# Editing a helical minibinder against GrpE

A phenylalanine on a helix lies at the heart of this site on GrpE from *Desulfonatronospira*, with a short loop to one side and tyrosines to the other. The binder is a 66-residue miniprotein with two helices.

Target sequence: MSIWSKLAGLFKTSPDRQEDTEEQEEQNDLQVIQEMIRNLQKRERRQAQNIERMLHELGARMDRLQAQMNAGLPMQAITSFTDSLSIYYLRNHESDQALNQVWSRYTALLQEMGIEPILDLKEKFDDTRHHACDTRQHPDYPENTILEVVRPGLMVSGRVTRPAVVVINKPGNGEPGHPEPSLHREQV

Starting binder: MKSDEELEKEYEERMKEFMENHRKMDEEYKKNPGSEKDIKLIIIQLKMLIELLKVFFEIKIRKLMK

All structures and effects described here come from computational prediction, and none has been measured. Each design edits the running best, which is initially the starting binder.

## 1. Pro33Glu, Phe56Tyr and Lys60Tyr

The predicted binding outcome for Pro33Glu with Phe56Tyr and Lys60Tyr is a large loss against the running best. Binder Pro33 has no stable contact, but Phe56 covers the target loop at Gly72–Pro74, and Lys60 hydrogen-bonds to the backbone of target Gln68 and Ala71. The variant cannot be docked reliably, and no single edit can be blamed.

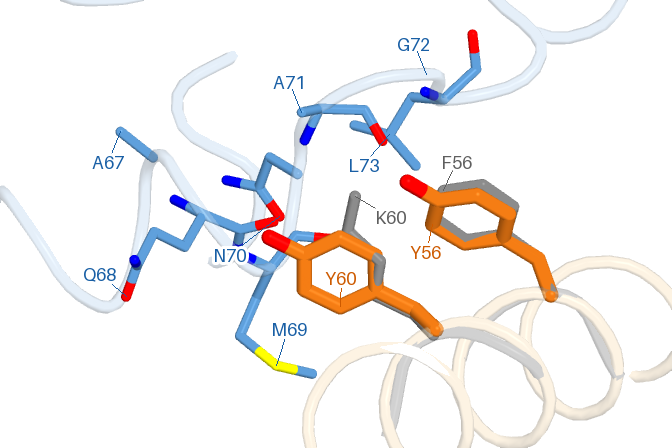
Phe56Tyr and Lys60Tyr overlaid on the earlier pose near target Ala67–Leu73, with old side chains gray, new ones orange and target residues blue. Here and below, any dashes link polar atoms that lie close in one sampled model; the discussion ignores those that don't recur across predictions.

## 2. Phe18Tyr

Against the target, the Phe18Tyr form is predicted to perform worse than the running best. On the first helix, binder Phe18 rests against target Ala77 and Phe81. Tyrosine hydrogen-bonds to the Ala77 backbone but leaves Phe81, while binder His22 and Asp26 lose their bonds to target Ser84. Accommodating the hydroxyl seems to cost more than it returns.

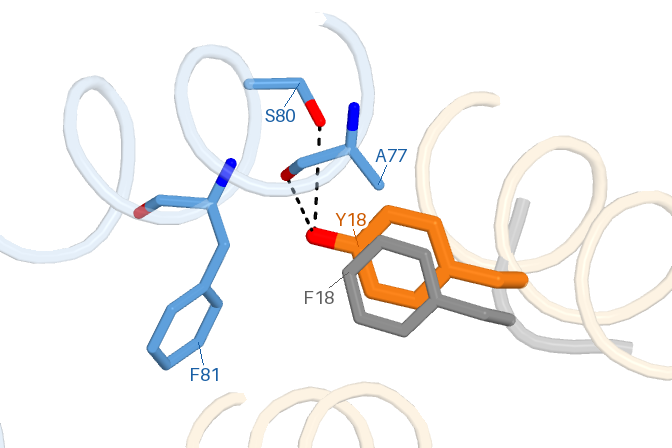
Phe18Tyr beside target Ala77, Ser80 and Phe81.

## 3. Leu46Phe

Predicted affinity after Leu46Phe is greatly improved. On the binder's second helix, leucine touches target Phe81 and Tyr106. Phenylalanine keeps both and also reaches target Val102 and Arg105, probably filling spare room between the aromatic rings. This design becomes the running best.

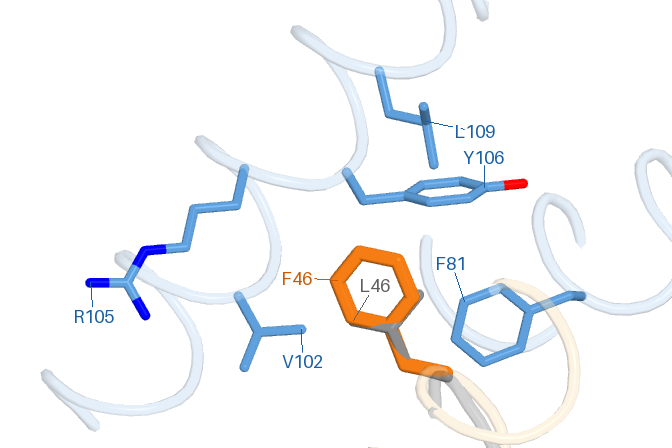
Leu46Phe among target Phe81, Val102, Arg105, Tyr106 and Leu109.

## 4. Tyr11Ser, Ile39Ser and Leu64Val

For Tyr11Ser with Ile39Ser and Leu64Val, the computed result is a heavy loss relative to the running best. Binder Tyr11 grazes target Pro74, Ile39 meets target Ala98 and Leu99, and Leu64 lies against target Gln68 and Met69. Every replacement is smaller, and the combined loss of nonpolar surface may explain why no dependable pose emerges.

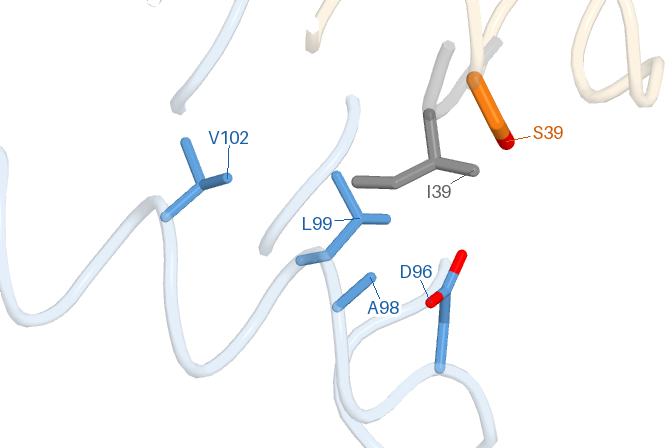
Ile39Ser near target Asp96, Ala98, Leu99 and Val102.

## 5. Met25Arg

The Met25Arg variant, set against the running best, is predicted to be a much weaker binder. Methionine lies against target Tyr88, whereas arginine hydrogen-bonds to target Ser84. Binder Asp26 loses its own bond to that serine, and Ile42 loses target Leu85. The charged group appears to displace an existing partner and unsettle nearby packing.

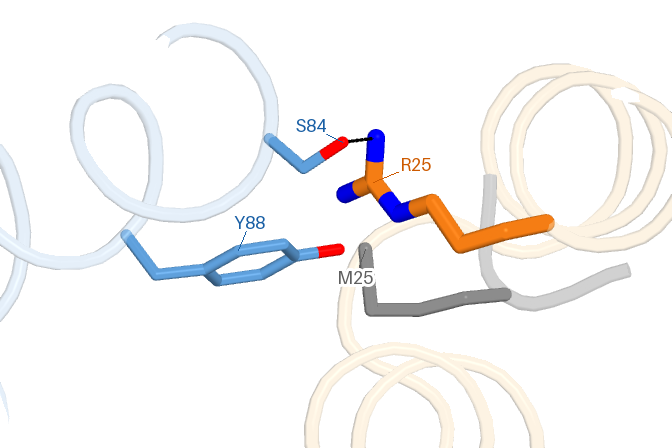
Met25Arg beside target Ser84 and Tyr88.

## 6. Phe18Leu, Tyr29His and Phe56Trp

Compared with the running best, Phe18Leu with Tyr29His and Phe56Trp gives a large predicted loss. The original rings meet target Ala77, Tyr88 and Arg91, and Gly72–Pro74, respectively, with binder Tyr29 also hydrogen-bonding to the arginine. The variant has no trustworthy placement, and the effects of resizing these side chains cannot be separated.

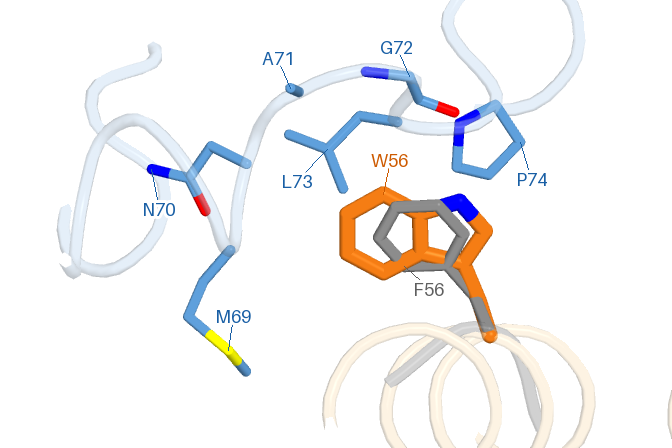
Phe56Trp overlaid on the earlier pose near target Met69–Pro74.

## 7. Phe18Tyr, Ile39Met and Lys60His

The form carrying Phe18Tyr, Ile39Met and Lys60His is expected to perform far worse than the running best. Its docking is uncertain. Phe18Tyr was already unfavorable alone, and histidine may be too short to reach the backbone of target Gln68 and Ala71 as lysine does. The effect of Ile39Met, beside target Ala98 and Leu99, is unresolved.

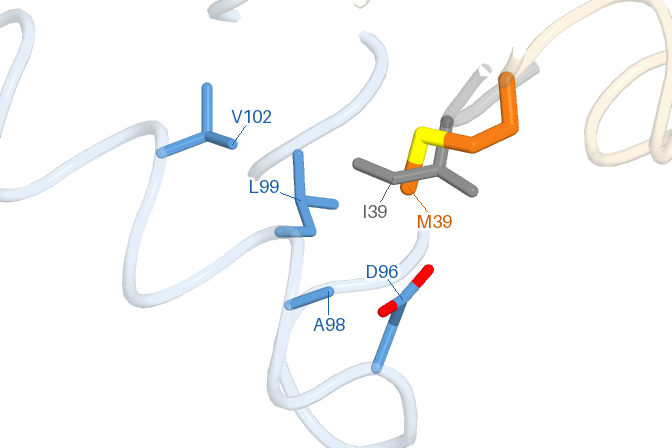
Ile39Met overlaid on the earlier pose near target Ala98, Leu99 and Val102.

## 8. Met19Ser, Ser35Ile and Phe46Lys

Predicted affinity after Met19Ser, Ser35Ile and Phe46Lys is sharply reduced, with no credible pose. Binder Met19 touches target Gln76 and Ala77, while Ser35 has no lasting contact. Lys46 would bring a positive charge into a largely hydrophobic pocket beside target Arg105, a plausible cause that this design does not isolate.

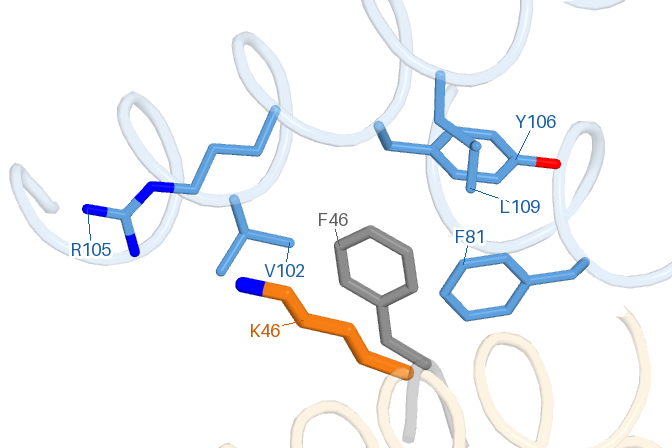
Phe46Lys overlaid on the earlier pose among target Phe81, Val102, Arg105 and Tyr106.

## 9. Met19Asp, Asp26Asn and Ile39Met

With Met19Asp, Asp26Asn and Ile39Met, modelled binding falls far below the running best. The binder docks differently: Asp19 forms a salt bridge with target Arg105, Asn26 lacks the former bond to target Ser84, and Met39 meets target Leu73 instead of Ala98 and Leu99. The new ion pair apparently cannot make up for abandoning the original fit.

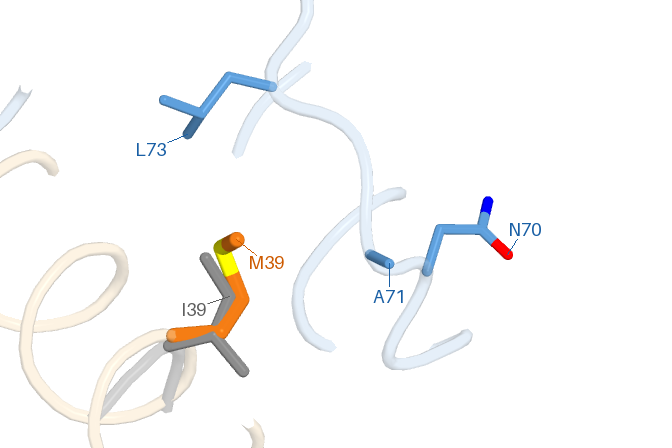
Ile39Met near target Asn70, Ala71 and Leu73, with the old binder overlaid on the new pose.

## 10. Leu64Ser

The Leu64Ser variant is predicted to be a weaker binder than the running best. Near the binder's C-terminus, leucine covers target Gln68 and Met69. Serine holds neither, and binder Phe57 also loses Met69, suggesting that nonpolar bulk helps secure this end of the helix.

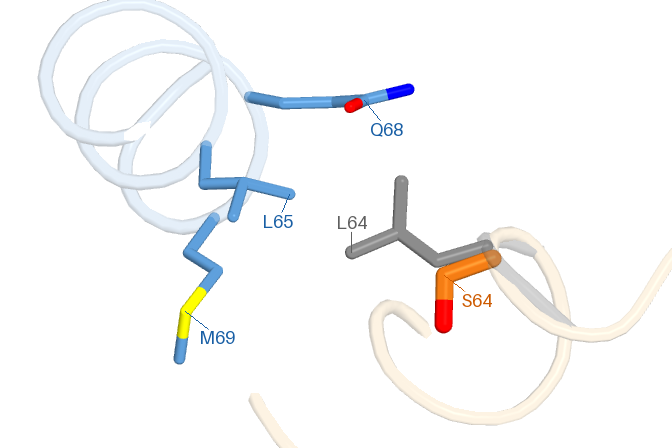
Leu64Ser near target Leu65, Gln68 and Met69.

## 11. Ser35Tyr

The computed binding outcome for Ser35Tyr is a large loss against the running best. Neither residue at this binder loop position contacts the target consistently, so direct contacts do not explain the result. Elsewhere, Ile39 gains target Tyr88 as binder Met25 and Tyr29 lose it, and Asp26 releases target Ser84.

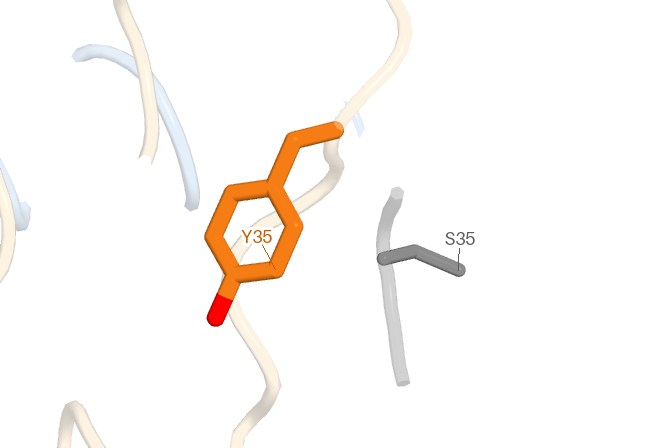
Ser35Tyr with the old binder overlaid on the new pose and no target residue close enough to draw.

## 12. Asp38Gly, Gln45Glu and Phe57Met

The form combining Asp38Gly, Gln45Glu and Phe57Met is predicted to perform far worse than the running best. Binder Asp38 only brushes target Tyr88, Gln45 rests on target Phe81, and Phe57 spans target Met69 and Met113. No reliable complex forms. A helix-weakening glycine, a charge against an aromatic face and a missing ring could each contribute.

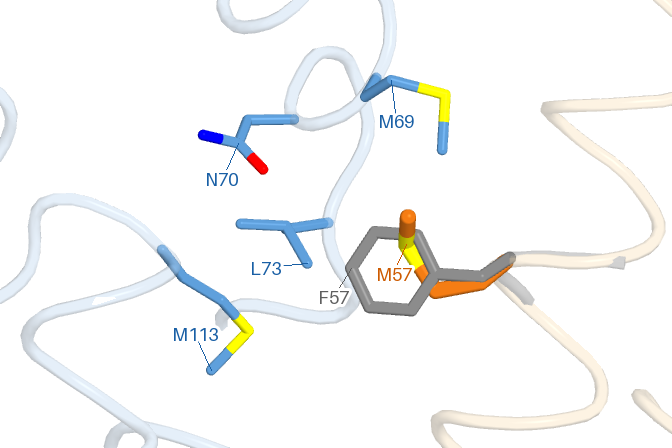
Phe57Met overlaid on the earlier pose near target Met69, Leu73 and Met113.

## 13. Leu53Asp

Expected affinity after Leu53Asp is greatly reduced. Leucine sits against target Pro74 and Met113, and this edit alone leaves the binder without a convincing pose. A carboxylate would probably have to shed water here with no compensating partner.

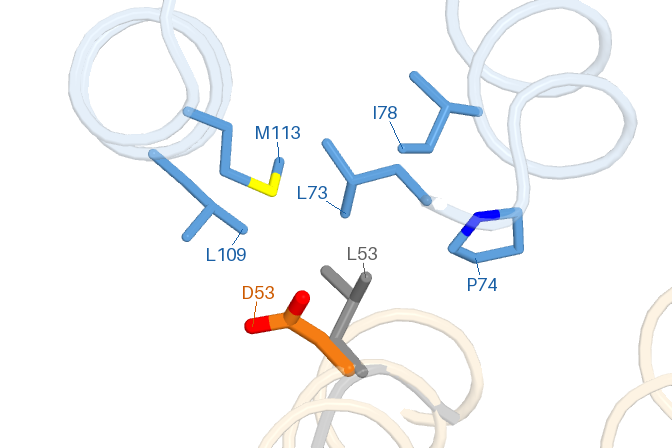
Leu53Asp overlaid on the earlier pose among target Leu73, Pro74, Ile78, Leu109 and Met113.

## 14. Met19Glu, Ile39Met and Leu64Met

For Met19Glu with Ile39Met and Leu64Met, the predicted result is a steep loss relative to the running best. The original side chains touch target Ala77, Leu99 and Met69, respectively. Added charge and more flexible side chains may loosen these contacts, but the variant's placement is too uncertain to tell.

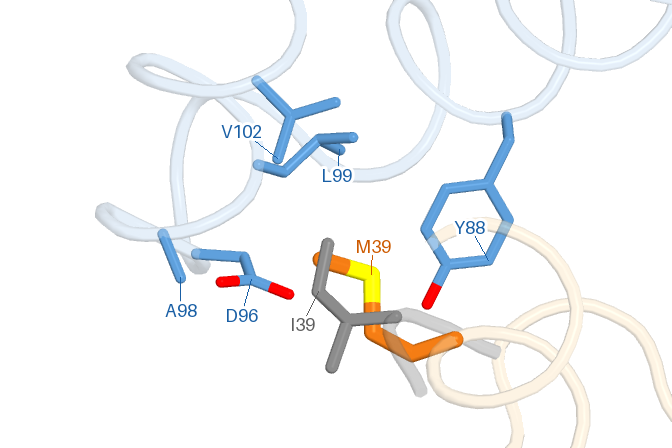
Ile39Met near target Tyr88, Ala98, Leu99 and Val102.

## 15. Phe46Trp

Set against the running best, the Phe46Trp variant is modelled as a weaker binder. Tryptophan retains target Phe81 and Tyr106 but loses Val102 and Arg105, and binder Met25 and Tyr29 come away from target Tyr88. The pocket seems to suit something larger than leucine but smaller than an indole.

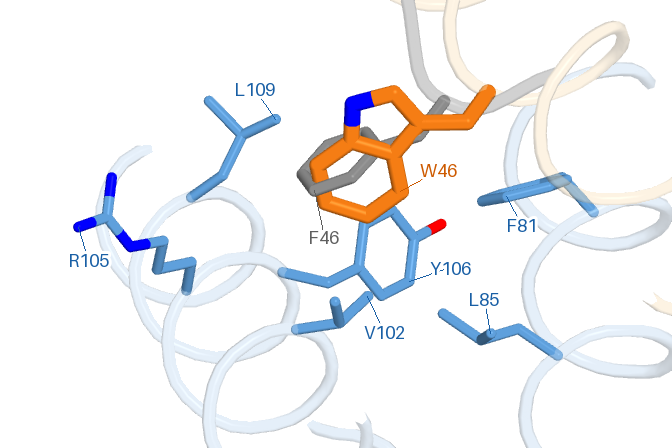
Phe46Trp among target Phe81, Leu85, Val102, Arg105 and Tyr106.

## 16. Asp26Tyr, Tyr29Ile and Lys60Leu

The predicted outcome for Asp26Tyr with Tyr29Ile and Lys60Leu is a large loss against the running best. The pose shifts. Binder Tyr26 lies against target Asp83 and Ser84 without the former hydrogen bond, while Ile29 bonds to target Arg91 through backbone and gives up Tyr88. Leu60, lacking an amine, forfeits the bonds to target Gln68 and Ala71. Losing polar anchors at both ends may be responsible.

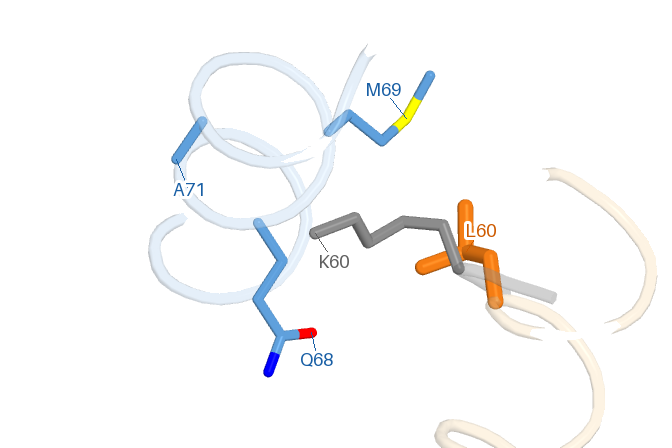
Lys60Leu near target Gln68, Met69 and Ala71.

## 17. Phe56Tyr

The Phe56Tyr form is expected to perform far worse than the running best. The binder moves, and the ring leaves target Gly72–Pro74 for Tyr88, Asp96, Ala98 and Leu99, hydrogen-bonding to Asp96. The hydroxyl may lengthen the side chain too much for its original seat by the loop.

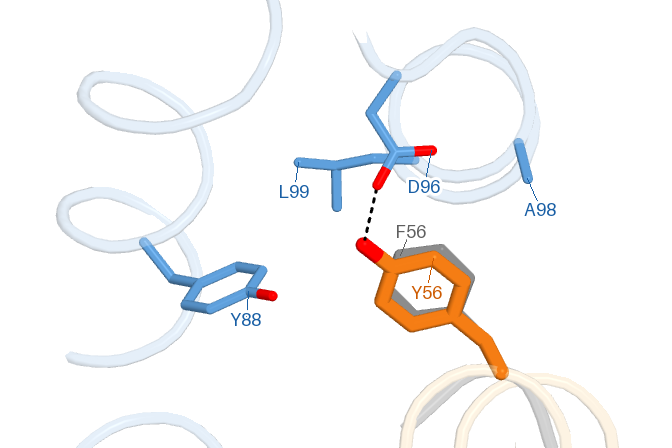
Phe56Tyr near target Tyr88, Asp96, Ala98 and Leu99, with the old binder overlaid on the new pose.

## 18. Asp38His, Ile42Leu and Phe56His

Predicted affinity after Asp38His, Ile42Leu and Phe56His is improved, and this design becomes the running best. In a shifted pose, binder His38 skims target Ser84 instead of Tyr88, and Leu42 adds Ser84 to isoleucine's contacts with target Phe81, Leu85 and Tyr88. The compact His56 ring meets target Leu73 and hydrogen-bonds to the Met69 backbone. Binder Tyr11 also gains a bond to the backbone of target Gly72. No single edit can be credited.

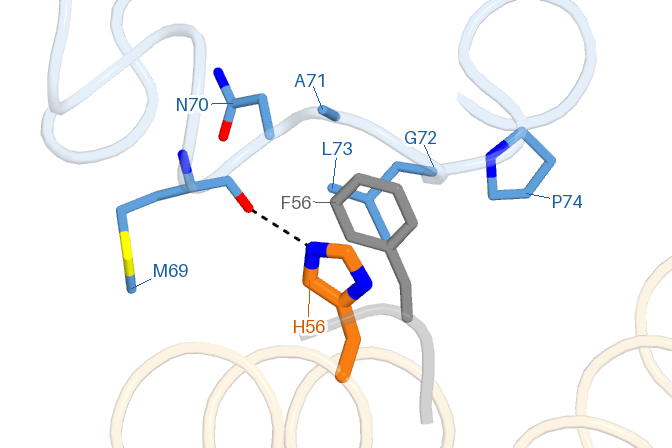
Phe56His beside target Met69–Pro74.

## The resulting binder

Design 18 is the best overall, carrying Leu46Phe together with Asp38His, Ile42Leu and Phe56His. It has a confidently modelled interface and is predicted to bind far better than the starting binder.

Final sequence: MKSDEELEKEYEERMKEFMENHRKMDEEYKKNPGSEKHIKLLIIQFKMLIELLKVHFEIKIRKLMK

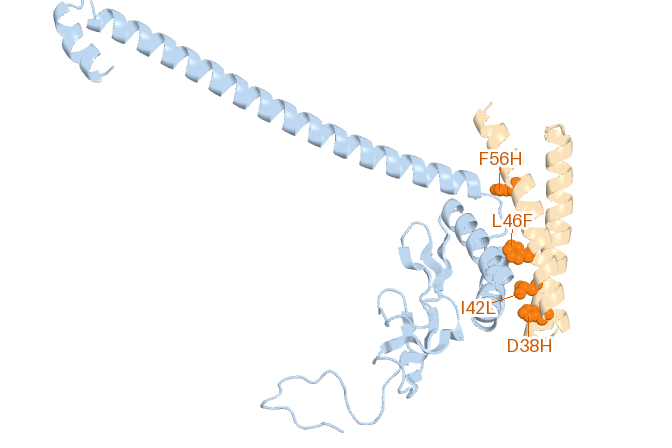
The final complex, with the target pale blue, the binder pale orange and side chains that differ from the start as orange spheres.

## What the target wants

The predictions favor hydrophobic packing around target Phe81, supplied by binder Met25, Leu42, Phe46 and Leu49 alongside Gln45. At binder position 46, phenylalanine outperforms both leucine and tryptophan. Binder Phe18 and Met19 cover target Pro74 and Ala77, while Leu53, Phe57 and Leu64 provide nonpolar cover for the patch formed by target Met69, Leu73 and Met113.

The favored polar contacts go to the target backbone between Gln68 and Gly72, from binder Tyr11, His56 and Lys60, although none is tested as beneficial in isolation.

The predictions disfavor charge at binder positions 25 and 53, serine at 64, and tyrosine at 18, 35 or 56. A new hydrogen bond or salt bridge appears to be a poor trade when it displaces established packing.